# Side-chain choices in a nanobody against an acyltransferase

An arginine in the middle of three consecutive helical arginines was the most distinctive residue of the binding site on the target, acyl-ACP--UDP-N-acetylglucosamine O-acyltransferase from Verrucomicrobiota. The site combined this basic stretch with loops bearing phenylalanine, methionine and polar side chains.

Target sequence: MADIHPTAIVSSEAKIAPDVVIGAYAIVEGSVEIGAGSRLESHSIVKEGARLGEGVTIGNFAVISGLPQDLSFDASTPTIARIGKGTTVREGVTVNRATKEGKETVVGEDCFLMAEAHVGHDCQVGSNVVIGNSSLLGGHVFVGDRTFIGGGAAVHQFCRVGEGVMFGGQSTTTMDVAPFTMFAERNALFGLNLVGLRRRGFSRDTIAMLQRCYRSVFMGTGNVRRLAEELLAGEYGEREETRRFLEFFAGGSRGFAKPGRGA

Starting nanobody sequence: DVQLVESGGGLVQPGGSLRLSCAASGFLDIGYEQGWFRQAPGKEREFIGSIYLITGTTFYAVSEKGRFTISRDNSKNTLYLQMNSLRPEDTAVYYCAAYKLGSDELNDYWGQGTLVTVSS

Here is the predicted structure of the unmutated complex.
């Protein structure tokens, strides 16, 4: 049975699972689904199209499923913002819903969105992602699993940030960021995220193979996509970790961040 | 400042079970990850598994295949490693560590280790 504060405004059309807690002055619009055990803090707003998984926390003054910041968007279009189970959304976070009927903005499971972060329309954020304070994801951004985005960062629309990236605070990308790398400043890689890989228990051999892939792709002569494709045809395509690194280069439309000076 | 103290090690027969504890003194905020590692004589330190304090999500090394379980009691500021179906090759010094997400290794905290011996 849901525990709804008397001052909350909850649409009768909302589908609210058992054990949900809705705090004072929260707003829940119609066409909203809230999974079991979720908590909406006081003054949170969950707008039309939101789909919250189990055990989700929506912090004070956060707005989930706000309209896309696209001047051509027709507000009557039925689109979705989905928050995966176990994800915590802190104070003042905004997540915009998608722009096309039946499409979804997605934040995966067990993520942590720090205060004032923004997830733009049509983003696809993986699981176990941390997005630091006041960091901004433009529309159609992809963020892979276990990526850490530091505070005050910005990711330009349509960019992909791969899995396991350490994305430095106060940094900006207008290009895709390869998995397992350190990114900082503007469009610059600073090698593999070695600290992160070691802390996750990647073996010495696996890290060495990833480093060879990194050097071959970024220090080689020619097109990054072609170099990665060639490496995939060999031994690096047979090992899961290096395959995931190399396959990243087959997609995307923003080009790829490259090693910065001294990287 | 944080200190980590492992306990619960000892001698155990193959097939047995053991629960290790890692008590933290000092403050570990939710921005930390805690992990278990082990080092057998003459071998490099090996990752066992970890937990994000921010979400409670656990991660395990592939080689452990469900024999080991990580949990945390936040009220006691204590991390646990439950080890089942122990084998002689599990003999090692077991260490706990705490590290802030997004930081470098210079700020990692490590315990002194607790010895686990698996032999008949």

All structures and binding changes described here were computed by a predictive model, and none was measured. Residues are numbered sequentially along each chain, without an antibody numbering scheme.

In the starting model, that central arginine, target R199, was met by binder F47 from the framework and by Y99, K100 and D108 from CDR3, the third complementarity-determining region. Binder E44 formed a salt bridge with target R204, while binder I30 and I54 lay against target F112. Each mutant was made from, and compared with, the best design up to that point, called the parent sequence.

## 1. Mutant S103W

Binder S103, a small polar residue in CDR3 that only grazed target V195 and R199, was replaced by tryptophan. The mutation was predicted to diminish binding and was not kept. The model could not place the mutant reliably, so its contacts were unknown. The bulky indole may have been hard to accommodate at this point in the loop.

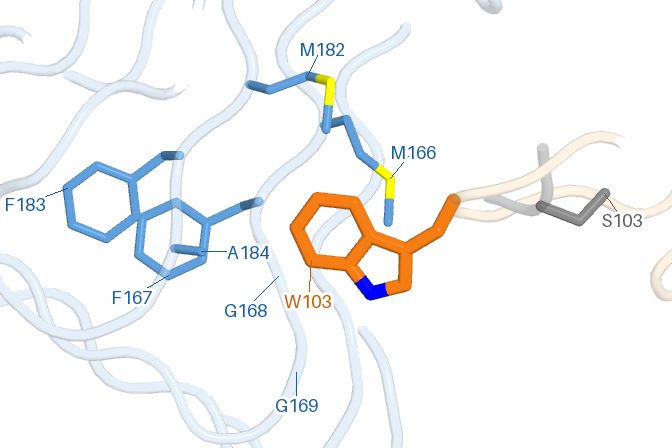
S103W laid onto the parent's pose, with the old side chain in gray, the new one in orange, and target residues including M166, G168 and M182 in blue. Dashes in these pictures mark polar contacts in a single prediction; the text counts only contacts that most of the models share.

## 2. Mutant Y52L

In CDR2, binder Y52 made marginal contact with target N128 and R146. Changing it to leucine had a negative predicted effect, and tyrosine stayed. No dependable pose emerged, but a purely aliphatic side chain plausibly had little to offer these polar neighbors.

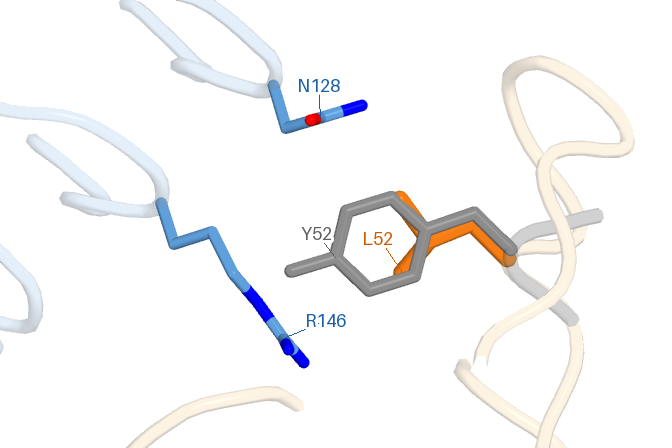
Y52L beside target N128 and R146.

## 3. Mutant T55Y

Binder T55, also in CDR2, rested against target D110 and was exchanged for tyrosine. Predicted binding diminished, leaving the parent sequence unchanged. The modelled complex was too uncertain to show new contacts. One possibility is that the aromatic ring needed more room than the compact threonine.

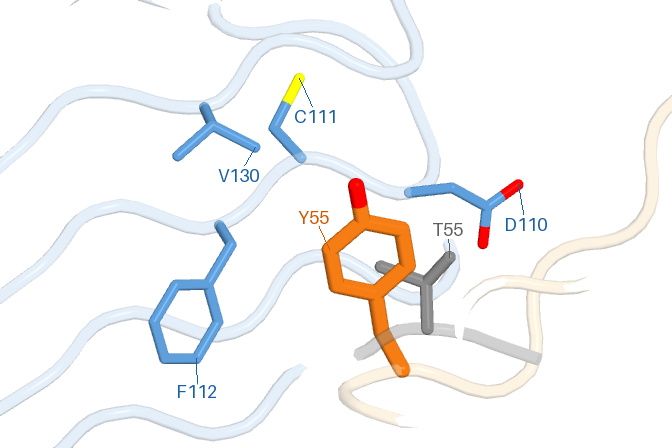
T55Y with target D110, C111, F112 and V130.

## 4. Mutant D104Y

Tyrosine replaced binder D104, a CDR3 residue that scarcely reached target V195. This mutation was predicted to boost binding, and it entered the parent sequence.

Y104 lay against target M166, G168 and M182 and formed hydrogen bonds to the backbone of G168 and F183. The likely advantage came from tyrosine's dual character: its ring suits flexible, nonpolar methionine side chains, while its hydroxyl can both donate and accept hydrogen bonds at exposed backbone groups.

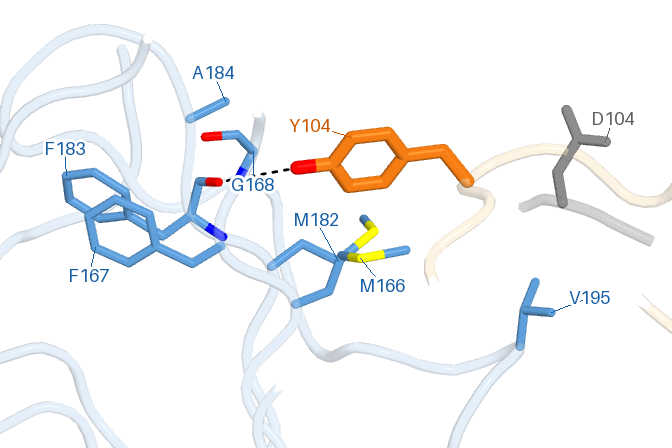
D104Y among target M166, G168, M182, F183 and V195.

## 5. Mutant Y52E/Y99D

Two binder tyrosines were changed together, Y52 to glutamate and Y99 to aspartate. In the updated parent sequence, Y52 leaned on target R146 and hydrogen-bonded to it, while Y99 lay along target R199 and bonded to its backbone. The predicted effect was strongly negative, and neither mutation was retained.

No trustworthy pose was obtained. Acids might seem natural partners for arginines, but the lost aromatic surfaces may have mattered more than any charge attraction. The share due to each mutation could not be separated.

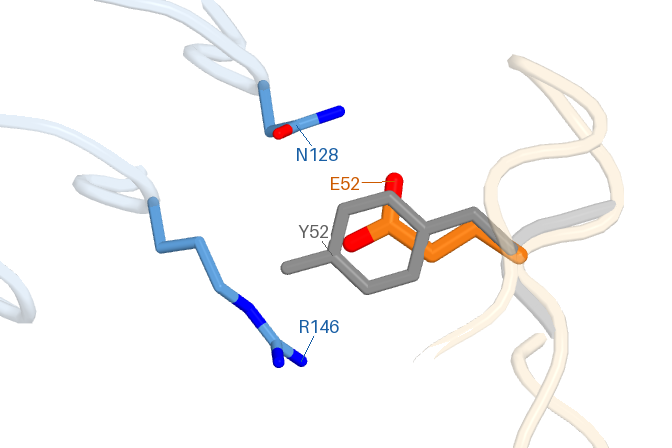
Y52E laid onto the parent's pose, near target N128 and R146.

## 6. Mutant Y52R

Binder Y52, with its packing and hydrogen bond to target R146, was next changed to arginine. The predicted effect was positive, and R52 was carried forward.

The new side chain hydrogen-bonded to the backbone of target N128, and binder T57 gained contact with target D110. R52 also sat close to the like-charged R146, which would ordinarily be unfavorable. The backbone bond and the added CDR2 contact apparently outweighed that repulsion.

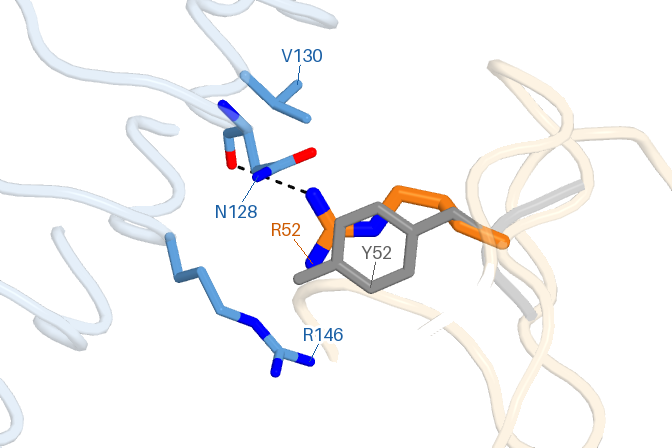
Y52R with target N128, V130 and R146.

## 7. Mutant K100Y/G102Y

Tyrosines were introduced at two CDR3 positions: binder K100, whose backbone hydrogen-bonded to target R199, and binder G102, which lightly brushed target F148 and M166. Together they were predicted to diminish binding greatly, and both were dropped.

Y100 preserved the backbone bond, and Y102 settled against target M114 and F148. Elsewhere, however, binder E33 lost a salt bridge to target R146, binder T57 left target D110, and binder Y104 lost its bond to the target G168 backbone. The added bulk may have shifted the nanobody, gaining local packing at the expense of the wider interface, although neither mutation was tested alone.

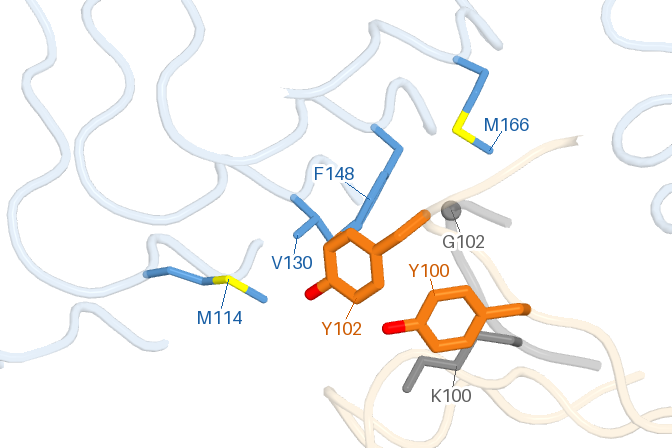
K100Y and G102Y with target M114, V130, F148 and M166.

## 8. Mutant F59Q

The ring of binder F59, in CDR2, lay against target N128 and R146. With glutamine in its place, predicted binding diminished sharply, so phenylalanine remained. The mutant's position on the target was unresolved. A flexible amide probably could not replace the flat surface that the ring had presented.

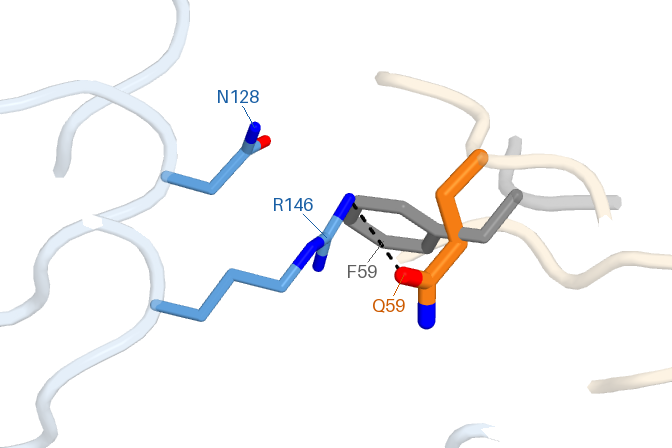
F59Q next to target N128 and R146.

## 9. Mutant K100G

Binder K100, which bonded to target R199 through its backbone, was reduced to glycine. The predicted effect was large and negative, and lysine was kept.

The backbone bond survived, but binder L106 lost its contact with target V195. That change alone hardly explained so large an effect. Glycine allows many more backbone conformations than lysine and may have loosened CDR3.

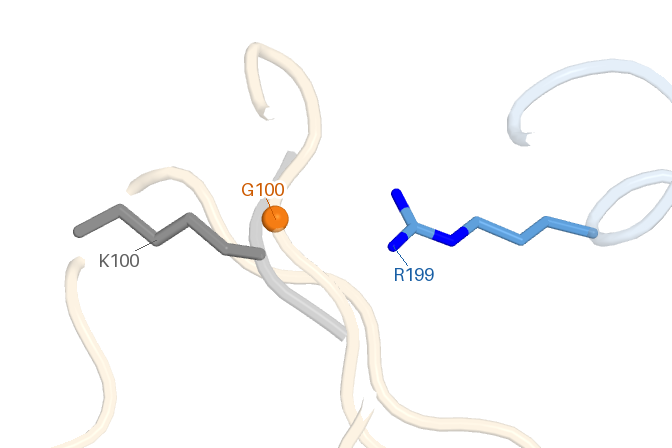
K100G beside target R199.

## 10. Mutant R52K

Lysine replaced binder R52, which bonded to the target N128 backbone and lay near target R146. The exchange was predicted to diminish binding markedly and was not adopted. No reliable pose was available for inspection. Because both residues are positive, charge alone seemed not to explain the preference for arginine, whose longer reach and planar hydrogen-bonding group were likelier causes.

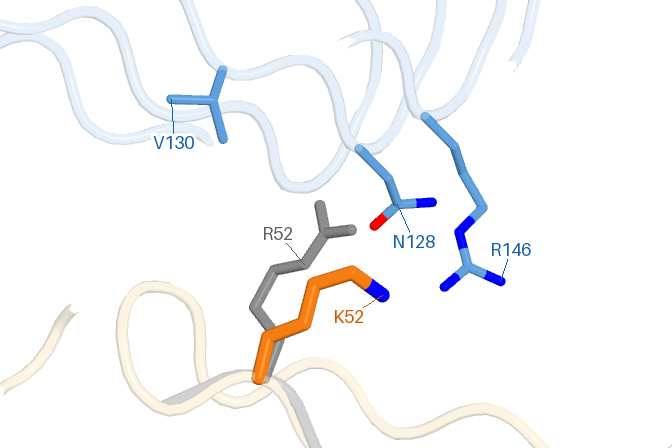
R52K superimposed on the parent's pose, with target N128, V130 and R146.

## 11. Mutant G102P

Binder G102, at the fringe of target F148 and M166, was changed to proline. A strongly negative predicted effect left glycine in the parent sequence. The model did not settle on a credible complex. Proline restricts the backbone and lacks an amide hydrogen, so it may have excluded a loop shape that glycine allowed.

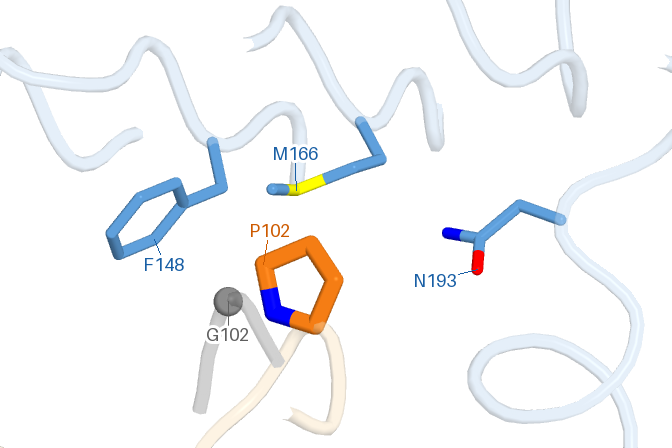
G102P with target F148, M166 and N193.

## 12. Mutant R52E

Glutamate reversed the charge of binder R52, the residue bonded to the target N128 backbone beside the positive target R146. Predicted binding was greatly diminished, and arginine stayed. The pose was too uncertain to reveal whether E52 paired with R146. Glutamate cannot ordinarily donate a side-chain hydrogen bond, and that loss may have counted for more than relief of the repulsion.

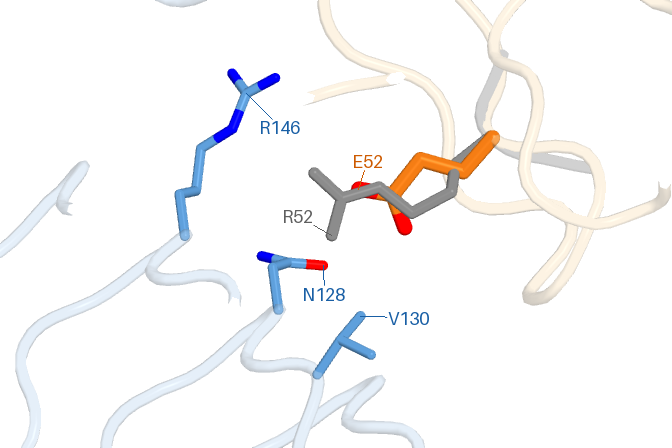
R52E overlaid on the parent's pose, with target N128, V130 and R146.

## 13. Mutant T57A/L106D

Binder T57, which touched target D110 from CDR2, became alanine, while binder L106, which rested on target V195 from CDR3, became aspartate. The pair was predicted to boost binding, and both mutations joined the parent sequence.

A57 maintained the contact with D110. D106 formed a salt bridge with target R198, and the backbone of binder S103 gained a hydrogen bond to target R199. An additional acid facing the basic helix offered a plausible explanation, but the benefit could not be assigned to either mutation alone.

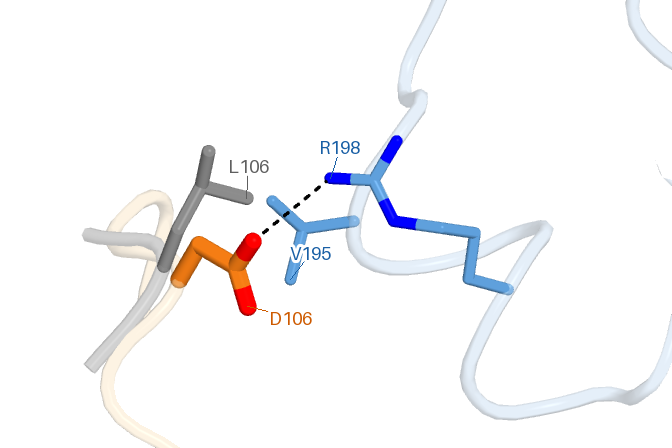
L106D with target V195 and R198.

## 14. Mutant D106E

Binder D106, now paired with target R198, was lengthened by one methylene group to glutamate. The predicted effect was essentially neutral, and aspartate was retained. E106 made the same salt bridge, suggesting that these side chains were flexible enough to absorb the difference in reach.

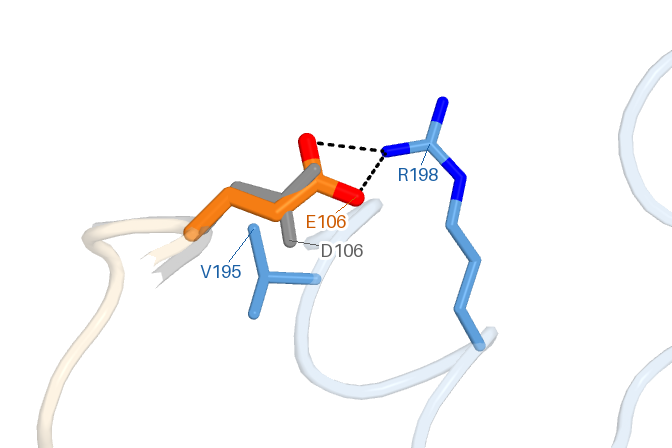
D106E beside target V195 and R198.

## 15. Mutant T55D

Aspartate replaced binder T55, which by then contacted both D110 and F112 of the target. This mutation was predicted to diminish binding and was set aside.

D55 still touched F112 but no longer D110. Binder R52 moved away from target R146, traded its backbone partner N128 for D110, and met target V130. Binder F59 also lost contact with N128, while binder E44 gained a bond to the target R204 backbone. Repulsion between D55 and D110 may have driven this rearrangement.

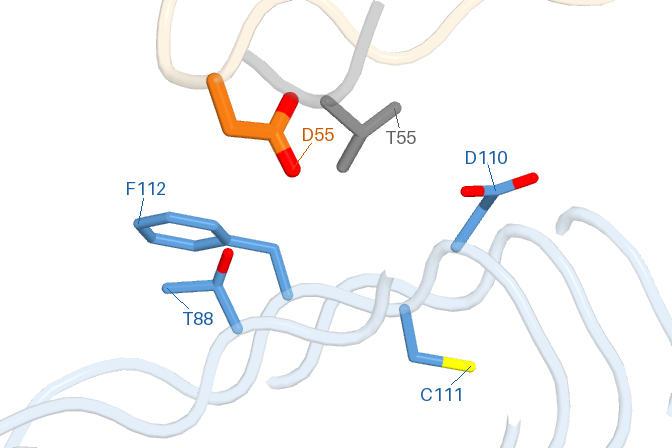
T55D with target T88, D110, C111 and F112.

## 16. Mutant R52W

Binder R52, still bonded to the target N128 backbone and close to target R146, was replaced by tryptophan. The predicted effect was strongly negative, so the parent sequence stood.

W52 lay against N128 and R146 without the hydrogen bond. Across the interface, binder D106 lost its salt bridge to target R198, although the binder K100 backbone regained a bond to target R199. Aromatic packing appeared to be a poor substitute for arginine's directed polar contact.

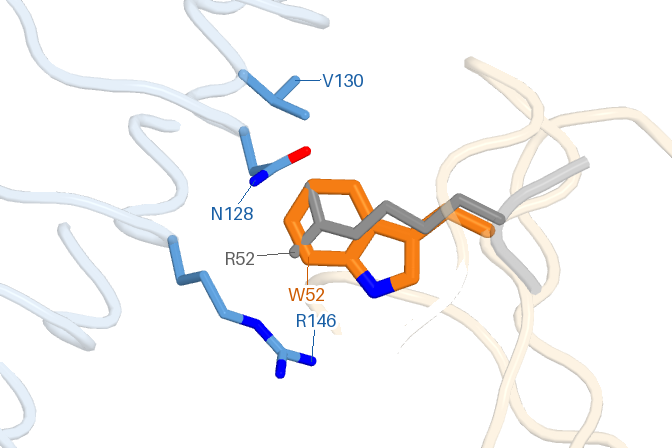
R52W near target N128, V130 and R146.

## 17. Mutant F59Y

Changing binder F59 to tyrosine added a hydroxyl to the ring that rested on target N128 and R146. Predicted binding diminished, and the mutation was not kept. Y59 only skimmed target R146 and R200, while binder R52 came to lie against N128. The hydroxyl may have displaced the ring; as with glutamine, a more polar side chain seemed ill suited here.

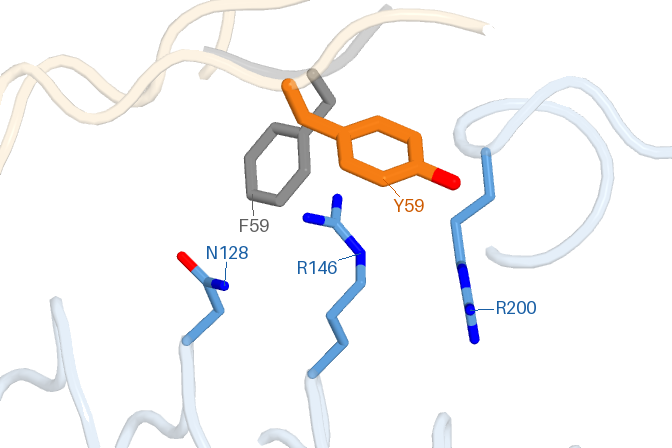
F59Y with target N128, R146 and R200.

## The resulting design

The best design was mutant 13, which carried Y52R, T57A, D104Y and L106D. Its predicted binding was far better than that of the starting nanobody, and its interface was modelled with confidence.

Final sequence: DVQLVESGGGLVQPGGSLRLSCAASGFLDIGYEQGWFRQAPGKEREFIGSIRLITGATFYAVSEKGRFTISRDNSKNTLYLQMNSLRPEDTAVYYCAAYKLGSYEDNDYWGQGTLVTVSS

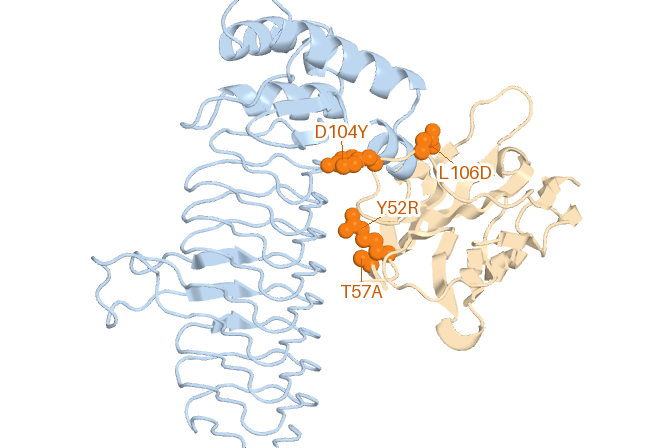
The whole final complex, with the target in pale blue, the binder in pale orange, and side chains that differ from the start as orange spheres.

## What the predictions favor for this target

Along the target's basic helical surface, the predictions favor acidic partners. Binder E44 paired with target R204, D108 with R199, and D106 with R198, where glutamate served about equally well. Aromatic residues accompanied them, with binder Y99 against target R199 and binder F47 against target R200 and G201. The backbones of binder S103 and E105 also bonded to R199.

On the nonpolar surfaces, the predictions favor tyrosine over aspartate at binder position 104. It contacted target M182 in the final model, although its earlier hydrogen bonds were no longer seen. Binder L101 covered target F148 and binder I54 met target F112. Like E44, F47, D108 and the binder's E33, which paired with target R146, these residues were never varied, so their roles rest on modelled contacts alone.

Around target N128 and R146, the preferences were narrow: arginine at binder position 52, probably for its bond to the target backbone, and phenylalanine at 59. Even the conservative replacements, lysine and tyrosine respectively, diminished predicted binding. Beside target D110, the favored design had small, uncharged residues at binder positions 55 and 57.

The predictions argue against tyrosine or aspartate at binder position 55 and, within CDR3, against glycine at 100, proline at 102, tryptophan at 103, or tyrosines at 100 and 102 together. They also caution against placing an acid beside every target arginine, since that pairing was accommodated at position 106 but strongly disfavored at 52.